Substitutions in an antibody Fv against a bacterial Bro-N domain-containing protein

The starting design was an antibody Fv set against a bacterial Bro-N domain-containing protein. Numbering runs sequentially along each chain.

Target: MSSDTKISIRFFDDREVRAVWDEKNAKWWFSALDIVAVLRDQSDYTKNRNYWKYLKAKFKKETNQVVSGTTQLKLMAADGKKYKSDMLDCEGVIALGKEFPSKKANRFIEWFTYSPESIDGKK

Starting design: VH: EVQLVESGGGVVQPGRSLRLSCAASGFTFSDFNMHWVRQAPGRGLEWVAVILDDGSITHYVDSVKGRFTISRDNSKNTLYLQMNSLRAEDTAVYFCASSRFFASGVFAYWGQGTLVTVSS VL: DIQMTQSPSSLSASVGDRVTITCRASQSRPYLLNWYQQKPGKAPNLLIFALDYLKSGVPSRFSGSGSGTEFTLTISSLQPEDFAAYYCLQGSGRTVTFGQGTRLEIK

Predicted structure:
Amino acid sequence: MSSDTKISIRFFDDREVRAVWDEKNAKWWFSALDIVAVLRDQSDYTKNRNYWKYLKAKFKKETNQVVSGTTQLKLMAADGKKYKSDMLDCEGVIALGKEFPSKKANRFIEWFTYSPESIDGKK
Amino acid sequence: EVQLVESGGGVVQPGRSLRLSCAASGFTFSDFNMHWVRQAPGRGLEWVAVILDDGSITHYVDSVKGRFTISRDNSKNTLYLQMNSLRAEDTAVYFCASSRFFASGVFAYWGQGTLVTVSS
Amino acid sequence: DIQMTQSPSSLSASVGDRVTITCRASQSRPYLLNWYQQKPGKAPNLLIFALDYLKSGVPSRFSGSGSGTEFTLTISSLQPEDFAAYYCLQGSGRTVTFGQGTRLEIK
């Protein structure tokens, strides 16, 4: 399970989005903190972690299903150690993106679900 | 301009094989997951199979498991579907389609389809 | 398994009419719901993704909405080029499921 797990790293506006393949359920899980960092355009780990904590509490209070689509997986951090990380499935990523009223969030959701970038843009 | 062009369809007897191809141009093929979607005459759309951008993972609808094999050659920008042990219910127009992520259900680009007819 | 039930199966309408097509899913996954248009002899064309995002280049008379397990595609003022088949589609963690389709005909 863990050691042979497929990992994919993609970049949106030079920020990494890490994804882990779940063979049992035939689906991708995405790092919630990576998504928050992209949506907030924020590099500071502590700020992103605190904001994600706030969002989780908000979603629980609102009975929002974003939390029901999460799991925890160990991901390699910059220090080379693995830490448990909250993960979102595809629907959770889109739901999270819809909570951000910005042009960047709309571009991200478009990139994440549909992507005209290979037609128009540079990689 | 993005193009996906299917080929290899035809009329075959039950139990025979066909290999479909989908030639891609106008986009970075290796960045996209590729799918086959079919449509029986007068019927709705049915998803058939997916292969990830690097070819590492495939997944199939249950009715074709063990009979169909999806593959890709990123150096030739080409997607394939090997269809073995064909049955009458496999008769359909077969479309290739592209997506960014497997589970989203968003197919950005489609081919025009190739007809496969399985009849005696 | 996700099941998608689309209604009506066919619909006759006049140019200028407001048209609504409904899709019901066996599970609530609204942000994985997409709508496609298919003209005879052509491939499907994406109209709306992620519930209510309009694909670039699609006319603003098309809109998507819904919550829970019920979703709608609305055409606010039907045009001659809108006569086609329409499909809802819901992604899942394992598969992608299409509705049965709605054929929209000119009255």
């Amino acid at each position: 399970m863990s050691s042979d797990t497929k990992i994919s790293i993609r970049f949106f506006d030079d920020r990494e989005v890490r994804a882990v393949w779940d063979e049992k359920n035939a689906k991708w899980w995405f790092s919630a903190l990576d998504i928050v960092a992209v949506l907030r355009d924020q590099s500071d780990y502590t700020k992103n972690r605190n904001y994600w904590k706030y969002l989780k509490a908000k979603f629980k209070k609102e009975t929002n299903q974003v939390v029901s689509g999460t799991t925890q997986l160990k991901l390699m951090a910059a220090d080379g150690k693995k830490y448990k990380s909250d993960m979102l499935d595809c629907e959770g990523v889109i739901a999270l993106g819809k909570e951000f009223p910005s042009k960047k969030a709309n571009r991200f959701i478009e990139w994440f679900t549909y992507s005209p970038e290979s037609i128009d843009g540079k990689k | 301009e993005v193009q996906l062009v299917e080929s290899g369809g035809g009329v075959v007897q039950p139990g025979r094989s066909l290999r479909l191809s989908c030639a891609a141009s106008g986009f970075t093929f290796s960045d996209f997951n590729m799918h086959w979607v079919r449509q029986a005459p007068g019927r709705g759309l049915e998803w058939v199979a997916v292969i990830l951008d690097d070819g590492s993972i495939t997944h199939y609808v249950d009715s074709v498991k063990g009979r169909f094999t999806i593959s890709r050659d990123n150096s030739k920008n080409t997607l394939y579907l090997q269809m073995n042990s064909l049955r009458a219910e496999d008769t359909a127009v077969y479309f290739c389609a592209s997506s960014r992520f497997f589970a989203s259900g968003v197919f950005a680009y489609w081919g025009q389809g190739t007809l496969v007819t399985v009849s005696s | 398994d996700i099941q998608m039930t689309q209604s009506p199966s066919s619909l006759s309408a006049s140019v200028g009419d407001r048209v609504t097509i409904t899709c019901r899913a066996s599970q609530s996954r609204p942000y994985l719901l997409n709508w496609y248009q298919q003209k005879p002899g052509k491939a499907p064309n994406l109209l709306i993704f992620a519930l209510d995002y309009l694909k670039s280049g699609v006319p603003s008379r098309f809109s998507g909405s819904g919550s829970g397990t019920e979703f709608t595609l609305t055409i606010s003022s039907l045009q001659p080029e809108d006569f086609a088949a329409y499909y809802c589609l819901q992604g899942s963690g394992r598969t992608v499921t299409f509705g049965q389709g709605t054929r929209l005909e000119i009255k």

CDR-H2 lay against target K6, R10, W21 and W28, while CDR-H3 reached target F30 and the stretch from W111 to Y114. VL covered the target's helical surface around E91, K98 and I109. Nothing was measured experimentally: all structures and binding effects are computational predictions. The starting design served as the first reference.

The first variant was VH I57V+F101L. I57, in CDR-H2, had touched target K6 and W21, and F101, in CDR-H3, target F30 and F112. The predicted consequence was preserved binding, and the reference stayed. The smaller side chains kept only W21 and F112, respectively, so the lost contacts seemed dispensable in this setting.

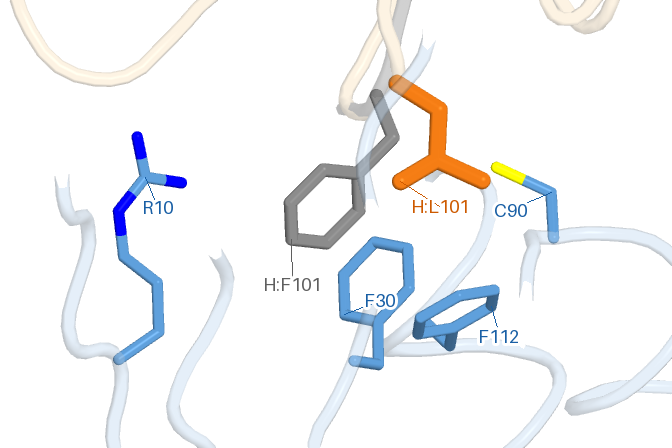
VH F101L with target R10, F30, C90 and F112; close-ups show old side chains in gray, new ones in orange and target residues in blue. These views use one predicted model apiece and draw its polar contacts as dashes; the discussion ignores those that don't recur across predictions.

Next came VH D54Y + VL P30R. D54, in CDR-H2, had formed a salt bridge with target K6, and P30, in CDR-L1, had grazed target E91. As I read the prediction, this was a gain for binding, and the variant became the reference. Y54 rested against K6, while R30 reached target Q65. Either the ring's contact with lysine or arginine's longer reach could have helped.

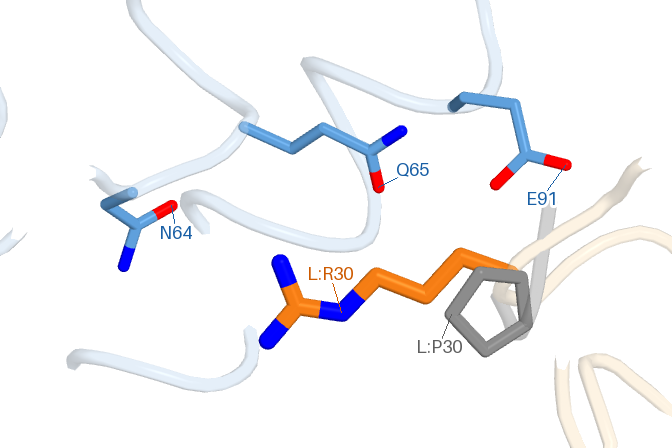
VL P30R with target N64, Q65 and E91.

VL Y53W+K55W altered CDR-L2, where Y53 had contacted target K98 and I109 and K55 had brushed target Y114. According to the model, the pair likely diminished binding greatly, and it was dropped. W53 added target N106 and E110 and W55 lay against Y114, but VH F27 and F32 lost target P116. The bulky rings may have disturbed the fit elsewhere.

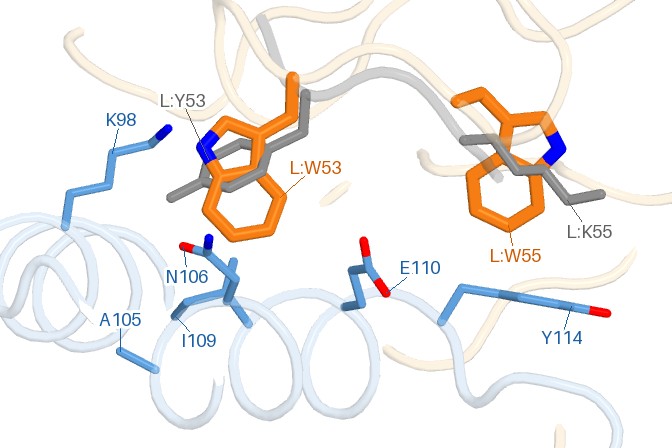
VL Y53W+K55W with target K98, N106, I109, E110 and Y114.

In VH S30Y+V106I, S30 of CDR-H1 had lacked a steady contact, while V106 of CDR-H3 had touched target T113 and Y114. The pair appeared to impair predicted binding and was not kept. Y30 only skimmed target R10, I106 lost Y114, and VH Y54 lost target K6. The extra bulk apparently cost more contact than it supplied.

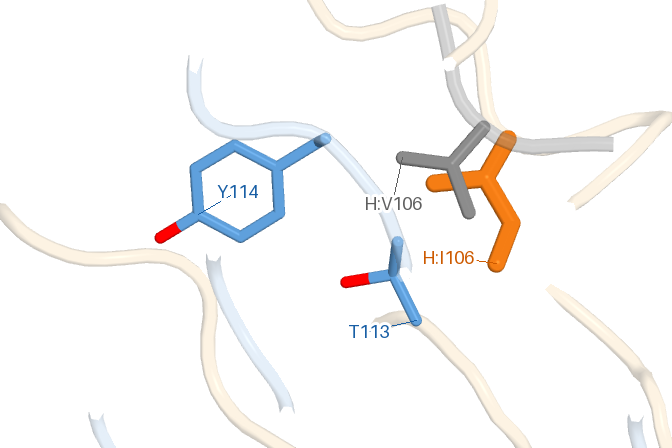
VH V106I with target T113 and Y114.

VH S30E + VL F49H+A50Y+K55Y followed. S30 had been free of steady contacts, and framework F49 had touched target E110, T113 and Y114. In CDR-L2, A50 had met target I94 and K55 had grazed Y114. Our calculations indicated that the set strongly disfavored complex formation, so it was discarded. E30 found no partner, and H49 kept only Y114. Y50 gained hydrogen bonds to target T113 and the K98 backbone, and Y55 leaned on Y114. However, VH D53 lost its salt bridge to target R10 and VH R100 lost target W111, which perhaps outweighed those gains.

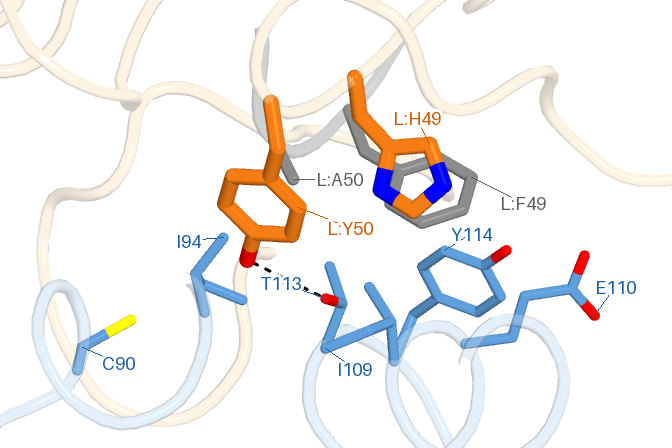
VL F49H+A50Y with target I94, I109, E110, T113 and Y114.

VH Y54T + VL D52Q changed the tyrosine resting on target K6 and the CDR-L2 aspartate paired with target K98. For predicted binding, this was highly detrimental, and the reference stood. T54 made no steady contact, and neutral Q52 hardly reached K98. Loosening both lysines probably explained the loss, though their shares could not be separated.

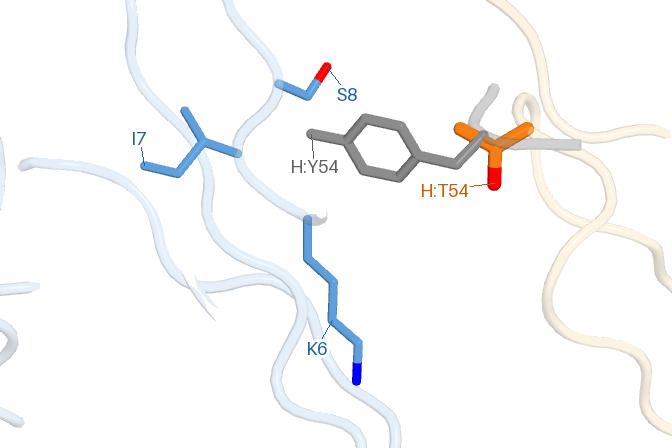
VH Y54T with target K6, I7 and S8.

VH R100H+F102R changed CDR-H3. R100 had touched target W111 and F112 and hydrogen-bonded to the W111 and S115 backbone, close to the like-charged target R10. F102 had only brushed target W28. The computed consequence was strengthened binding, making this the reference. H100 touched the target lightly, while R102 lay against target F30, W111 and F112, bonded to the backbone of the last two, and formed a salt bridge with target E117. Position 102 may have been the better place for arginine, whose long side chain can lie along aromatic rings while donating hydrogen bonds.

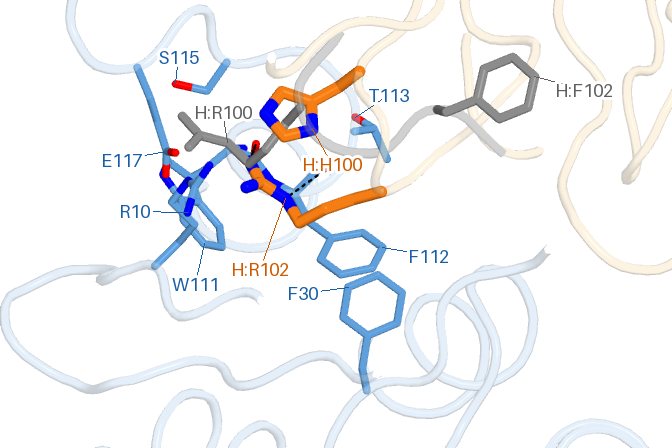
VH R100H+F102R with target R10, F30, W111, F112 and E117.

The next variant was VH Y54D+S104N + VL Y53I+G93P. VH Y54 had touched target K6 and W21, and VL Y53 target K98, N106 and I109. S104 in CDR-H3 and G93 in CDR-L3 had lacked steady contacts. To my eye, the prediction showed a gain for binding, and all four were carried forward. D54 restored the K6 salt bridge, I53 retained N106 and I109, P93 met target K27, and N104 stayed unengaged. Charge pairing or a loop stiffened by proline might have contributed, but no substitution was tested alone.

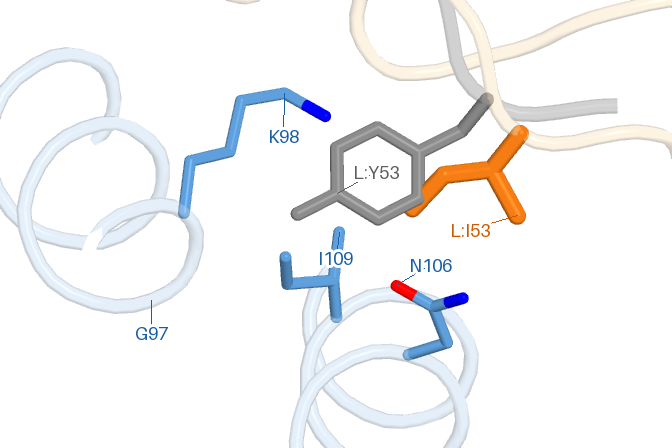
VL Y53I with target K98, N106 and I109.

VH G26N+F101L+Y109R + VL S28A came next. In CDR-H3, F101 had by now touched target S8, R10 and W28, and Y109 target P116. G26 in CDR-H1 had been unengaged, and S28 in CDR-L1 had grazed target Q65. The model suggested that binding likely fell sharply, and the set was dropped. N26 and A28 had no steady partners, while L101 and R109 made only faint contacts. Losing the two rings was a plausible cause, although F101L had been tolerated earlier, when F101 had different neighbours.

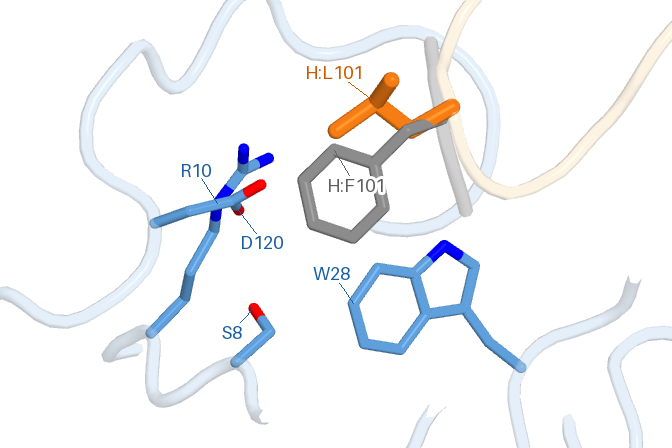
VH F101L with target S8, R10, W28 and D120.

In VH G26D+D54G+R102S + VL L32I, G26 had no steady partner, D54 had paired with target K6, and R102 had engaged target F30, W111 and F112. L32, in CDR-L1, had contacted target C90, E91 and I94. The set appeared to impair modelled binding and was not adopted. D26 stayed unengaged and I32 matched the leucine's contacts, but G54 lost K6 and S102 lost W111. Those two shortened side chains seemed the likeliest causes.

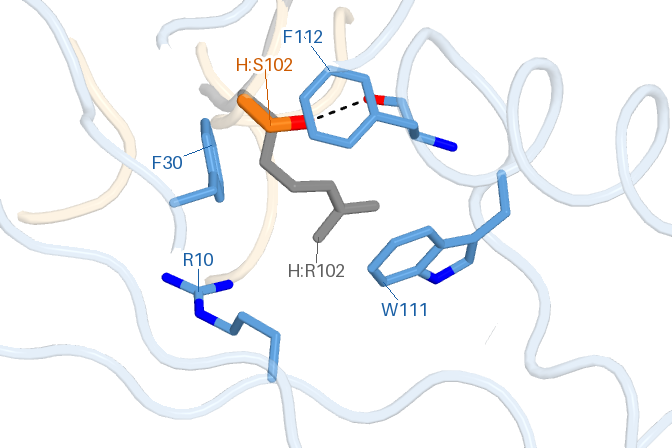
VH R102S with target R10, F30, W111 and F112.

VL R29L+P93D replaced a CDR-L1 arginine that had touched target Q65 and E91 and formed a salt bridge with target D89, along with the proline against target K27. Calculations indicated that the pair was neutral toward complex formation, so the reference remained. Neither new residue held a steady contact, but VL R30 took up D89 and E91, possibly compensating.

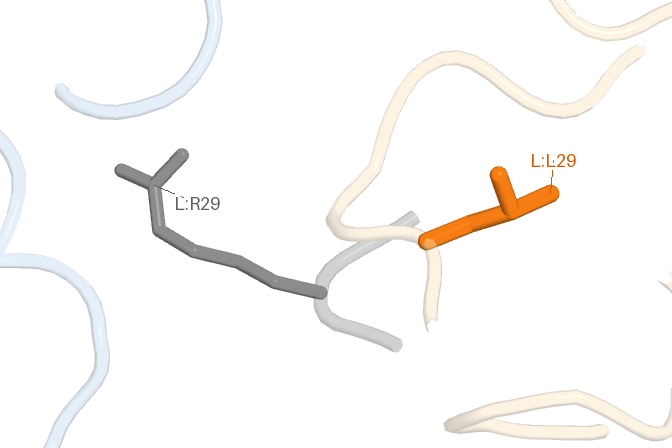
VL R29L, with the old binder laid onto the new pose and no target residue close enough to draw.

VH L52I+D54N + VL F49L+K55R followed. L52, in CDR-H2, had touched target W21, and D54 had paired with target K6. F49 had covered target I109, E110 and Y114, the last of which K55 had brushed. The set was predicted to be detrimental to binding and was left behind. I52 kept W21, L49 exchanged I109 for target T113, and R55 remained peripheral. Uncharged N54 lost K6, and VH D31 lost its salt bridge to target R10, suggesting that poorer charge pairing contributed.

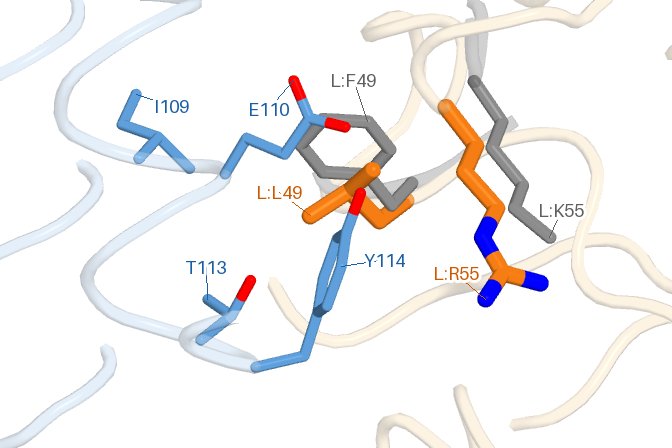
VL F49L+K55R with target I109, E110, T113 and Y114.

VH R102I+Y109M replaced the arginine against target F30, W111 and F112 and the tyrosine against target P116. The predicted consequence was greatly weakened binding, and the reference held. The pose shifted, leaving I102 against target W21 and M109 just grazing target I119. Isoleucine's side chain cannot donate hydrogen bonds, which may have loosened the loop, though losing the tyrosine could also have mattered.

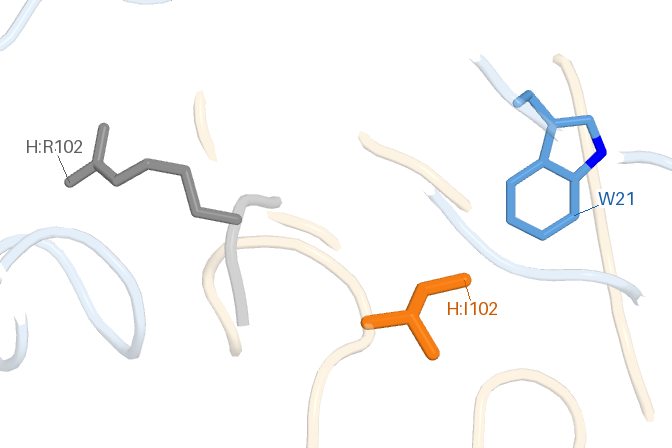
VH R102I with target W21, the old binder laid onto the new pose.

In VL R29S+R94K, R29 had engaged target Q65, D89 and E91, while R94 of CDR-L3 had skimmed target K24, N25 and A26. I read the prediction as a non-event for binding, and the reference was retained. Neither new residue made a steady contact, and VL P93 lost target K27. This edge of the interface apparently contributed little.

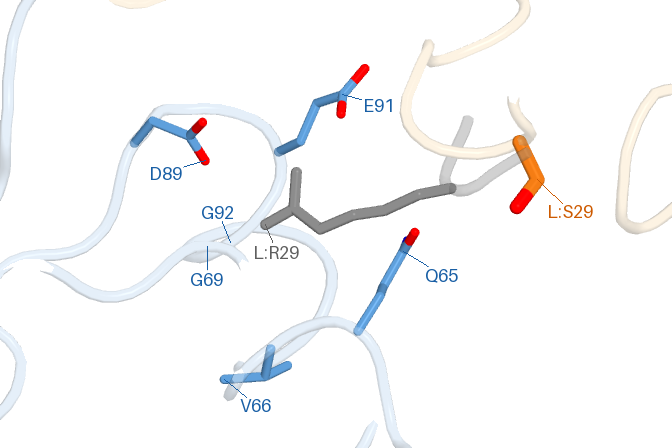
VL R29S with target Q65, D89 and E91.

The best design overall carried VH R100H+F102R+S104N + VL P30R+Y53I+G93P, with VH D54 back as it began. Its predicted binding was far better than the start's, and its interface was modelled with confidence.

Final design: VH: EVQLVESGGGVVQPGRSLRLSCAASGFTFSDFNMHWVRQAPGRGLEWVAVILDDGSITHYVDSVKGRFTISRDNSKNTLYLQMNSLRAEDTAVYFCASSHFRANGVFAYWGQGTLVTVSS VL: DIQMTQSPSSLSASVGDRVTITCRASQSRRYLLNWYQQKPGKAPNLLIFALDILKSGVPSRFSGSGSGTEFTLTISSLQPEDFAAYYCLQGSPRTVTFGQGTRLEIK

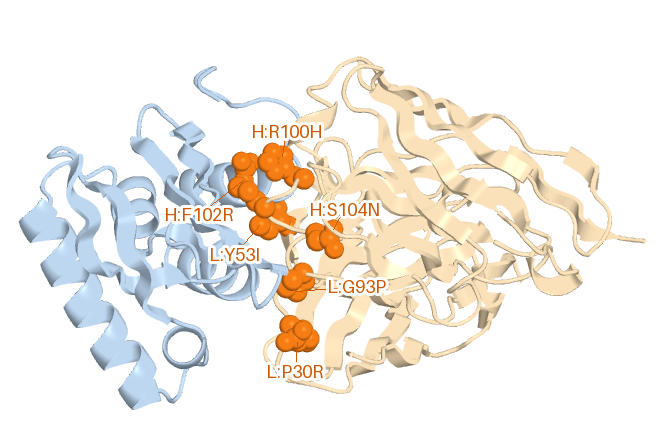
The whole final complex, with the target in pale blue, the binder in pale orange and side chains that differ from the start as orange spheres.

The predictions favored a CDR-H3 with arginine at VH 102 against target F30, W111 and F112, valine at VH 106 against target T113 and Y114, and aromatic rings at VH 101 and 109, facing target W28 and P116. They also favored partners for the target's positive charges: aspartate or tyrosine at VH 54 for K6, aspartate at VH 31 for R10, and aspartate at VL 52 for K98. On the target's helices, the preferred design placed VL F49 and I53 against I109 and VL R30 opposite E91, while VL 29, 93 and 94 tolerated change.

Because substitutions always came in groups, these preferences remain inferences. The changes that the predictions counselled against were neutral threonine, glycine or asparagine at VH 54, removal of VH R102, VH Y109 or the charge at VL 52, and crowding CDR-L2 with large rings, even where those rings added contacts.